Designing an antibody against a YhcN/YlaJ family sporulation lipoprotein

A helix-borne tyrosine, with a lysine and a hydrophobic patch nearby, marks the binding site on this YhcN/YlaJ family sporulation lipoprotein from Bacillaceae. All structures and binding outcomes here come from computation, not measurement.

Target sequence: MIKRTNPEPMDIINGMDEKDEKGLISKVKETVANEDTIYDVIVVKNDKKIIVAYKVKHLQRFHMKKIEKTVTEHLEEKFPKNDFIVSSDYKIFLESVRLNELLKEKDVPEKKARKKFKEIEELQKELI

Starting antibody Fv: VH: QVQLVQSGAELKKPGSSVKVSCKASGYTFTLHSMNWVKQAPGQGLEWIGRILPFNGRTHYNQDFKDKATLTVDKSTNTAYMELSSLRSEDTAVYYCARPELIGLADWGQGTLVTVSS VL: DIQMTQSPSTLSASVGDRVTITCKASENILEDVSWYQQKPGKAPKLLIYGASSLKTGVPSRFSGSGSGTDFTLTISSLQPDDFATYYCGQGLDEIFTFGQGTKVEVK

Structure prediction before any mutation:
Amino acid sequence: MIKRTNPEPMDIINGMDEKDEKGLISKVKETVANEDTIYDVIVVKNDKKIIVAYKVKHLQRFHMKKIEKTVTEHLEEKFPKNDFIVSSDYKIFLESVRLNELLKEKDVPEKKARKKFKEIEELQKELI
Amino acid sequence: QVQLVQSGAELKKPGSSVKVSCKASGYTFTLHSMNWVKQAPGQGLEWIGRILPFNGRTHYNQDFKDKATLTVDKSTNTAYMELSSLRSEDTAVYYCARPELIGLADWGQGTLVTVSS
Amino acid sequence: DIQMTQSPSTLSASVGDRVTITCKASENILEDVSWYQQKPGKAPKLLIYGASSLKTGVPSRFSGSGSGTDFTLTISSLQPDDFATYYCGQGLDEIFTFGQGTKVEVK
Repeated sequence: MIKRTNPEPMDIINGMDEKDEKGLISKVKETVANEDTIYDVIVVKNDKKIIVAYKVKHLQRFHMKKIEKTVTEHLEEKFPKNDFIVSSDYKIFLESVRLNELLKEKDVPEKKARKKFKEIEELQKELI
Repeated sequence: QVQLVQSGAELKKPGSSVKVSCKASGYTFTLHSMNWVKQAPGQGLEWIGRILPFNGRTHYNQDFKDKATLTVDKSTNTAYMELSSLRSEDTAVYYCARPELIGLADWGQGTLVTVSS
Repeated sequence: DIQMTQSPSTLSASVGDRVTITCKASENILEDVSWYQQKPGKAPKLLIYGASSLKTGVPSRFSGSGSGTDFTLTISSLQPDDFATYYCGQGLDEIFTFGQGTKVEVK
């Protein structure tokens, strides 16, 4: 079930431990921060599933699959109770930003947010 | 409600420096970059650079890397931009701005810096 | 650095006109384009992100389109409140660059 979680949009790829009520999201962002080829990370959570999308520096396009694999392995190791959907693809990034903007709106229907999340997940599967 | 409140106007002599502040509220300061933008009188927008508050990492427009220095104070949720060796062409309104990953969504009110003999 | 070339520089229009402003990137920037409105003495206001997504609270007469290098901002029926300067911007490669602006003024 998607709650009205607030994974704030970021234009950065690094996080430090900060006191906040959303410690999981901050720790996920921090873990991704160890990859210096990534910038502008978006994280959206639906129950146990977490979409992690980011922009990759232009000259790193041949390494996008390696970056995805490395990030996924670090996240699964550190957060074994969650299922991660990790993407270097700009369309996944853009749709995740759009979902995050939807979640900021007052009175957004939970069904609409869950549908959007699933659409992003399915889009990522098509790119494999 | 996101708010970015900048320090007041500055009148400076050539060769001096100025430090502009941008106090943030209404969001988690450390999770978003802070960007700075210059607008000279009658001119367009020019990106100066950005700073990542949680670790202090900066990226600068090449044209400003010897002019501007960006810092933050995480304890007060305040970003700073210092301009050094001021000249008349540094006369401008300076904005701080926070992105929402694509685009600069939230802007400060602007700080006029005037450099004159 | 990615350059954003905006045209026209100045546009004279009347209330009710359809207004189109274009922005061309020096290289492929996918859909990583934003559009801003600025009125004299005020900070810029984000209108559109991701080439075509309207920011919450922006009137539906504003629309954006494009992908790759060619982008447009359209105002379907110009209103008195829309006389302003408009900028495109992009942030795809760690730096942010703006177009030089388009002033929309009363004909």

Numbering runs sequentially along each chain. Antibody residues are marked heavy or light, and unmarked residues belong to the target. Initially, the light chain surrounds that tyrosine, Tyr90, while heavy CDR3 covers Phe93 and Val97. Each mutant is made from, and compared with, the current lead.

1. What happens with heavy Thr30Ser, heavy Asn55Tyr and light Tyr49Gly? The modelled interface deteriorates. Heavy Tyr55 in CDR2 reaches Ala33 and Asn34, while heavy position 30 still makes no steady contact. Glycine removes the light framework ring that lay against Val97, Arg98 and Glu101, and the pose shifts. That lost surface may outweigh the gain.

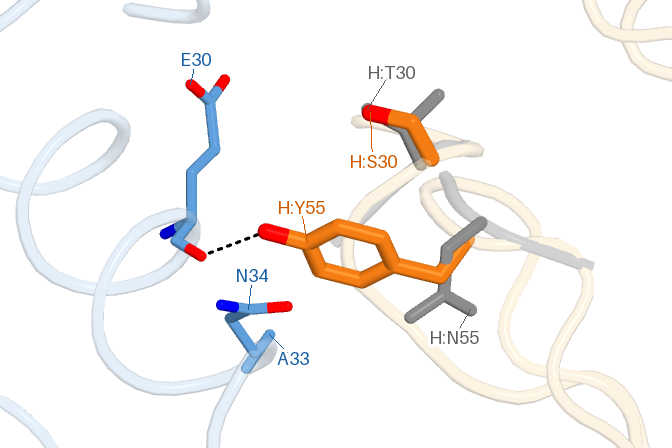
Heavy Asn55Tyr and Thr30Ser near Glu30, Ala33 and Asn34, with the old binder laid onto the new pose, old side chains gray, new ones orange and target residues blue. The close-ups each come from a single predicted structure, whose polar contacts are dashed; the discussion ignores those that don't recur across predictions.

2. What does heavy Leu101Pro do in CDR3? It is predicted to strengthen binding, and this mutant becomes the current lead. Leucine touched a broad patch, including Met10 and Ile42, and its backbone hydrogen-bonded to Lys55. Proline keeps only Phe93 and Val97, while heavy Arg50 gains contact with Tyr39. The contacts alone do not explain the benefit; proline may stiffen the loop in a suitable shape.

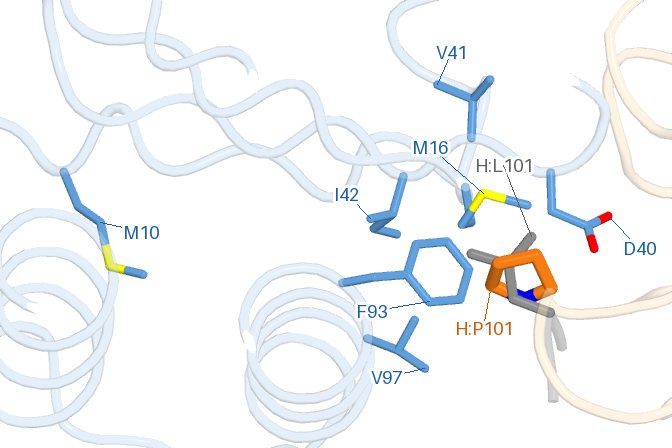
Heavy Leu101Pro with Met10, Ile42, Phe93 and Val97.

3. How do heavy Glu100Lys and light Asp32Gly fare? They are expected to hurt. In heavy CDR3, a salt bridge to Lys104 gives way to two neighboring positive charges. In light CDR1, glycine gives up the aspartate's salt bridge to Lys55 and hydrogen bonds to Tyr90. Either change could be responsible.

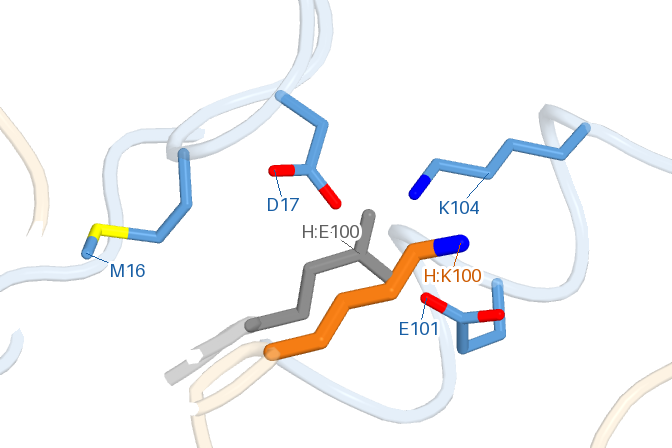
Heavy Glu100Lys with Glu101 and Lys104.

4. What about heavy Leu31Arg, light Leu30Met and light Asp32Ala, all in CDR1 loops? This mutant is a poorer predicted binder. Heavy Arg31 hydrogen-bonds to Ser26 but loses the backbone bond to Lys29, and the pose shifts. Light Met30 and light Ala32 both touch Tyr90, yet alanine cannot supply the aspartate's polar links, a plausible cost.

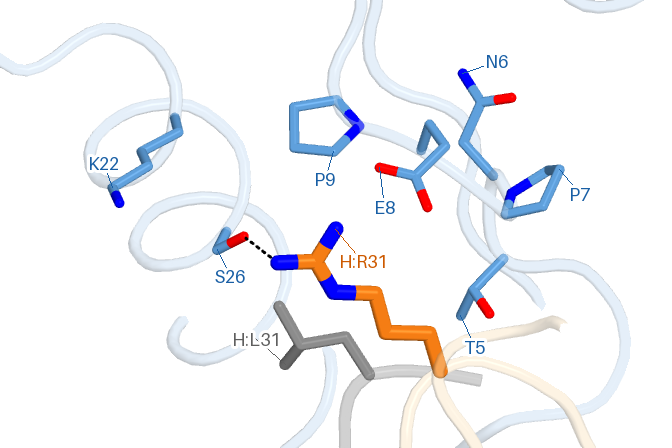
Heavy Leu31Arg with Pro9, Lys22 and Ser26.

5. What follows from light Asp32Ser and light Glu94Gly? The pair is predicted to weaken binding. Serine stays against Tyr90 but neither hydrogen-bonds to it nor pairs with Lys55, so a small polar group seems an inadequate substitute. In light CDR3, glycine keeps a backbone bond to Tyr39 but loses side-chain contact with Tyr39 and Lys57.

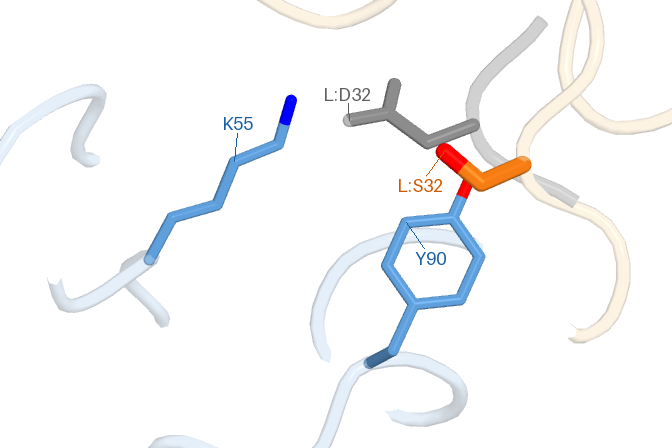
Light Asp32Ser with Lys55 and Tyr90.

6. Does light Leu92Ile matter in CDR3? Predicted binding is about the same, so the current lead stays. Leucine touched Tyr90 and made a backbone bond to Tyr39, whereas isoleucine only grazes Lys55. Heavy Thr28 meanwhile meets Glu21, which may offset the loss.

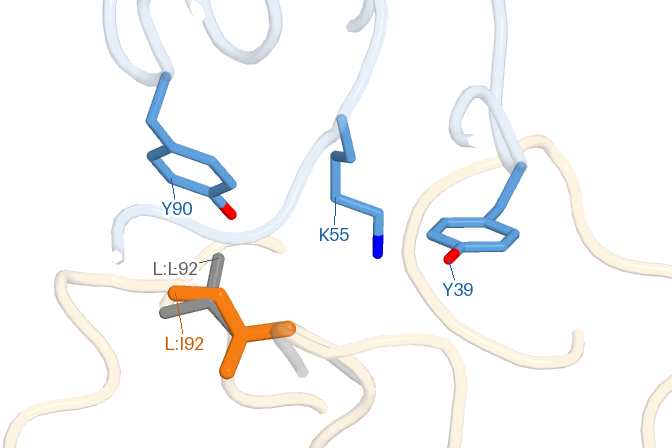
Light Leu92Ile with Tyr39, Lys55 and Tyr90.

7. And light Glu94Val, in the same loop? The modelled interface holds level, and the change is not adopted. Valine still rests against Tyr39 and Lys57, suggesting that this position needs no charge. Its backbone bond to Tyr39 disappears, as do light Asp32's hydrogen bonds to Tyr90, without evident cost.

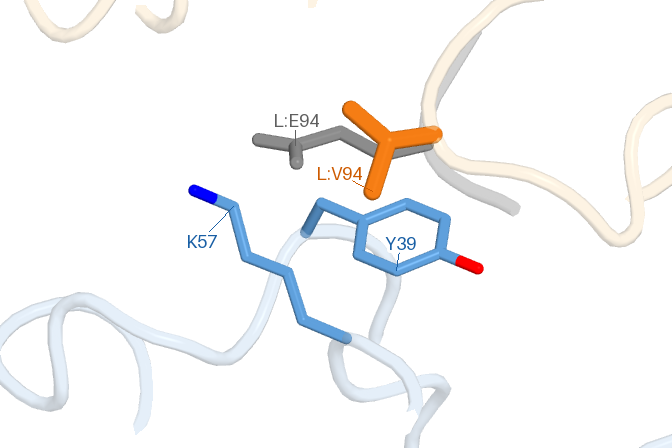
Light Glu94Val with Tyr39 and Lys57.

8. What comes of light Glu27Thr, Glu31Ile and Ser52Glu? Together they are expected to hurt. Light position 27 makes no steady contact either way, and light Ile31 adds Tyr90 to its contact with Leu94. In CDR2, however, light Glu52 loses serine's hydrogen bond to Arg98 and forms no salt bridge. Light Leu92 also loses hold of Tyr39 and Tyr90. Opposite charges presumably help only when geometry lets them meet.

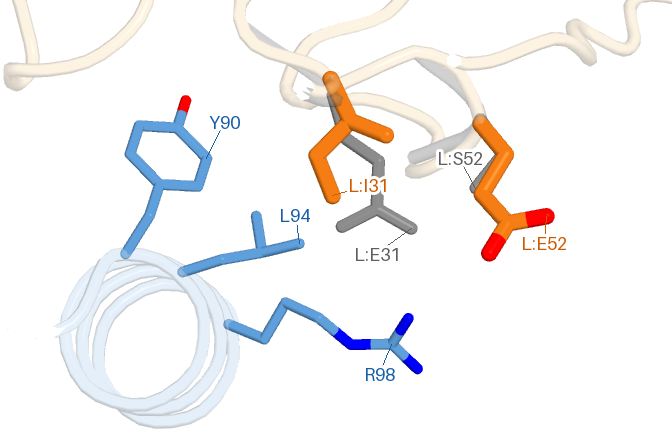
Light Glu31Ile and Ser52Glu with Tyr90, Leu94 and Arg98.

9. Where do heavy His32Tyr, light Asp32Ser and light Gly91Asp take the design? The modelled interface deteriorates. In heavy CDR1, tyrosine trades contact with Met16 for a hydrogen bond to Glu18. Light Ser32 again lacks the links to Lys55 and Tyr90, apart from simple contact with the ring. Light Asp91 now bridges to Lys55 from CDR3, but relocating the charge apparently does not compensate in this combination.

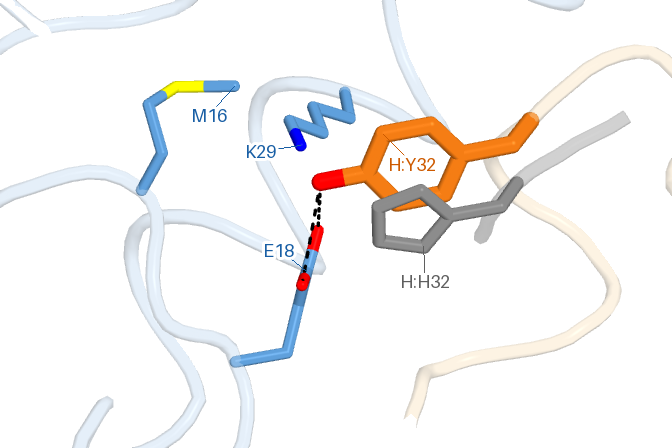
Heavy His32Tyr with Met16, Glu18 and Lys29.

10. How do heavy Leu31Asp, heavy Arg57Thr and light Tyr49Arg perform? This mutant is a far poorer predicted binder. Heavy Asp31 bonds to Ser26 but releases Lys29. In heavy CDR2, threonine loses arginine's bonds to the Ala33 and Ile38 backbones and its contact with Asp36. Light Arg49 gains a salt bridge to Glu101 but abandons Val97 and Arg98. The pose shifts, perhaps because several supports go at once.

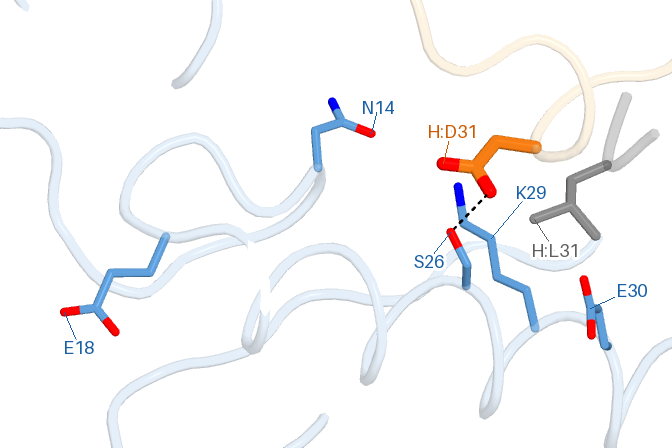
Heavy Leu31Asp with Ser26, Lys29 and Glu30.

11. What is the effect of heavy Arg57Lys with light Asp93Asn? They are expected to make little difference, and neither is kept. Heavy Lys57 bonds to the backbone of Asp36 instead of Ala33 and Ile38, so a long, positive donor may suffice. In light CDR3, asparagine exchanges contact with His58 for a backbone bond to Tyr39, which light Leu92 loses.

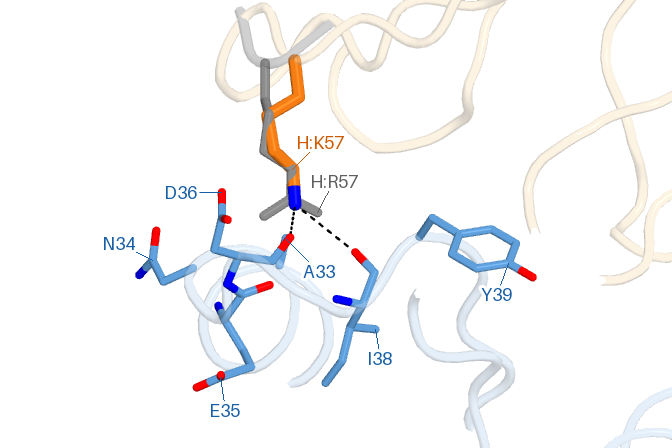
Heavy Arg57Lys with Ala33, Asp36 and Ile38.

12. What if heavy Glu100Leu joins light Leu92Ile and Glu94Val? The modelled interface improves, and all three changes enter the current lead. Heavy Leu100 gives up the Lys104 salt bridge but lies against Glu101, where glutamate faced a like charge. Both light positions keep their contacts, and light Asp93 adds a backbone bond to Tyr39. Since each light change was neutral alone, relief of repulsion is a likely explanation, though the three may cooperate.

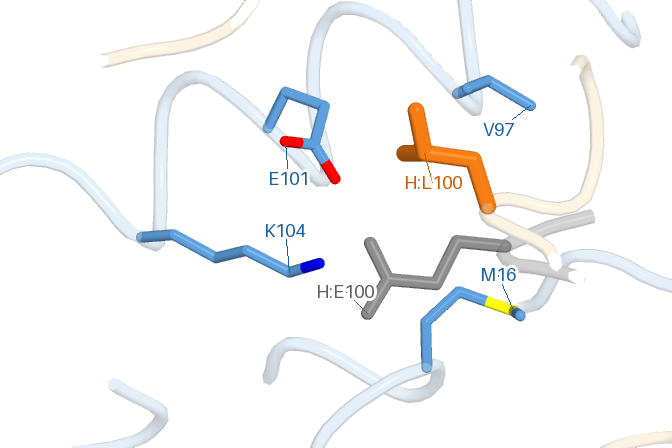
Heavy Glu100Leu with Val97, Glu101 and Lys104.

13. What results from heavy Leu52Ile, light Asp32Leu and light Asp93Glu? They are predicted to weaken binding. Heavy Ile52 in CDR2 reaches Tyr39, and light Leu32 touches Tyr90 and Leu94, but the aspartate's salt bridge and hydrogen bonds vanish. The longer light Glu93 keeps its bond to Tyr39 while losing His58. Added hydrophobic contact seems not to repay these losses.

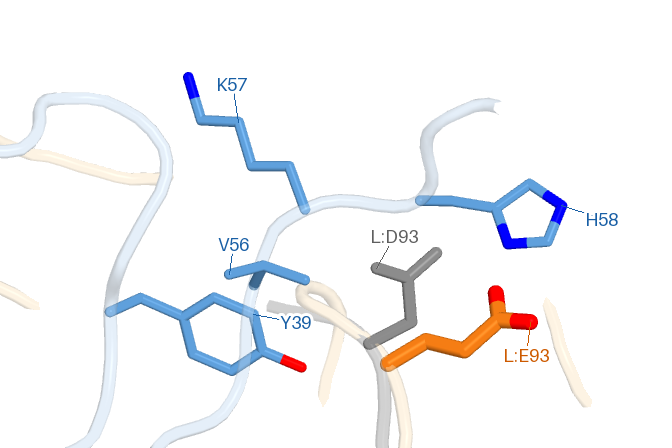
Light Asp93Glu with Tyr39, Lys57 and His58.

14. How about heavy Gly26Pro, Tyr27Ser and Ile102Met? The result is a poorer predicted binder. The two CDR1 changes drop faint contacts with Lys19, and heavy Ser27 meets Glu18. In CDR3, methionine touches Tyr90, Phe93, Leu94 and Val97, just as isoleucine did. Light chain hydrogen bonds to Tyr90 and Arg98 are lost, but the contacts identify no clear cause.

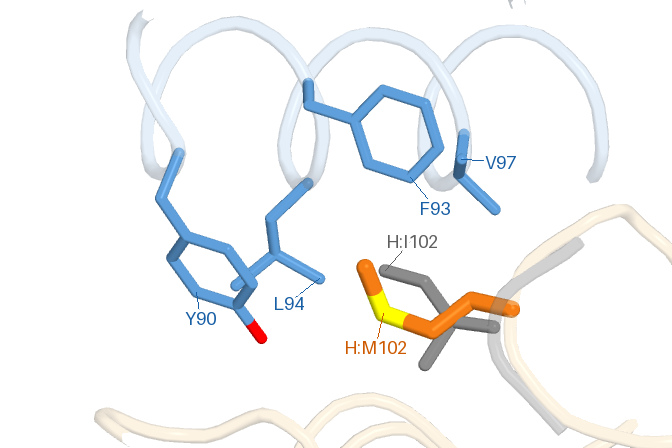
Heavy Ile102Met with Tyr90, Phe93, Leu94 and Val97.

15. What do heavy Thr28Val and Ala105Glu bring? They are expected to help, and both join the current lead. In CDR1, threonine bonded to the Glu18 backbone and touched Glu21; valine bonds backbone to backbone and nestles against Glu18, Lys19 and Glu21. In CDR3, heavy Glu105 replaces an alanine without steady contacts and restores a salt bridge to Lys104, despite nearby Glu101. Heavy Asn55 also bonds to Ala33. Either change may account for the gain.

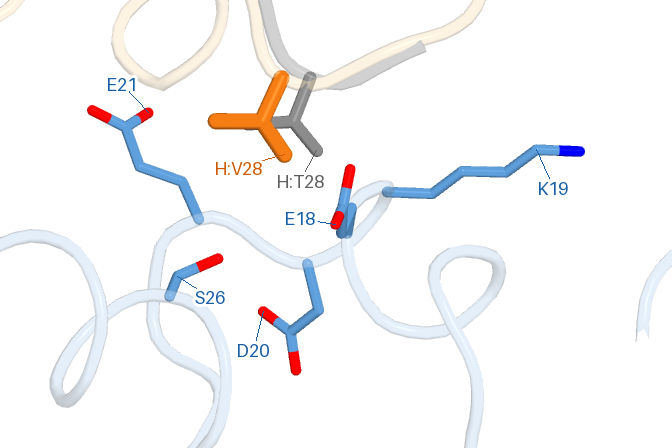
Heavy Thr28Val with Glu18, Lys19 and Glu21.

16. What does light Thr56Pro do in CDR2? Predicted binding is essentially unchanged, and threonine stays. Both residues merely brush the target's Glu105, so this peripheral position probably contributes little.

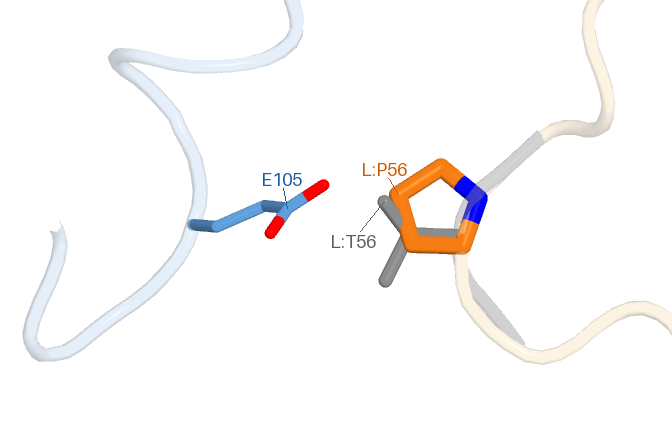
Light Thr56Pro with the target's Glu105.

The best design is mutant 15, a far better predicted binder than the start, with a confidently modelled interface. It carries heavy Thr28Val, Glu100Leu, Leu101Pro and Ala105Glu, plus light Leu92Ile and Glu94Val.

Final sequence: VH: QVQLVQSGAELKKPGSSVKVSCKASGYVFTLHSMNWVKQAPGQGLEWIGRILPFNGRTHYNQDFKDKATLTVDKSTNTAYMELSSLRSEDTAVYYCARPLPIGLEDWGQGTLVTVSS VL: DIQMTQSPSTLSASVGDRVTITCKASENILEDVSWYQQKPGKAPKLLIYGASSLKTGVPSRFSGSGSGTDFTLTISSLQPDDFATYYCGQGIDVIFTFGQGTKVEVK

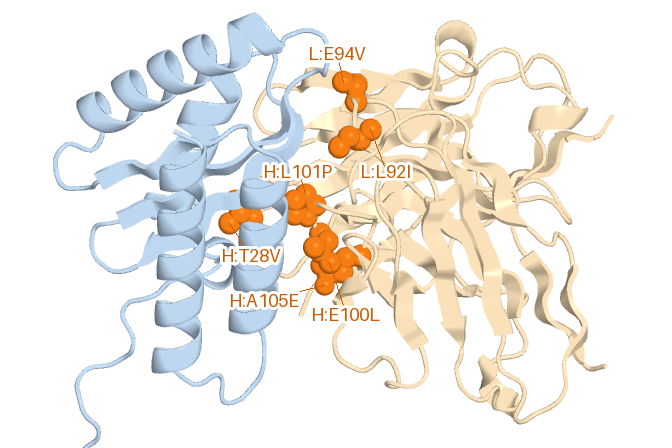
The whole final complex, with the target pale blue, the binder pale orange and side chains that differ from the start as orange spheres.

So what does this target want from a binder? The predictions favor hydrophobic heavy Leu100, Pro101 and Ile102 over the helix bearing Phe93, Leu94 and Val97, with aromatic light Tyr49 alongside. They favor light Asp32 linking Lys55 and Tyr90: every mutant replacing it fares worse, although each carries other changes too.

Around this core, the models favor small hydroxyl groups at light positions 52 and 53 for Arg98, and light CDR3 backbone bonds to Tyr39, with branched side chains tolerated at light 92 and 94. The heavy chain appears best served by nonpolar residues at 28 and 31, a long positive donor at 57, and an acid at 105 for Lys104. Judging from combined changes, the predictions argue against charge at heavy 31 or 100, removing the light Tyr49 ring, and trading established polar links for extra hydrophobic contact.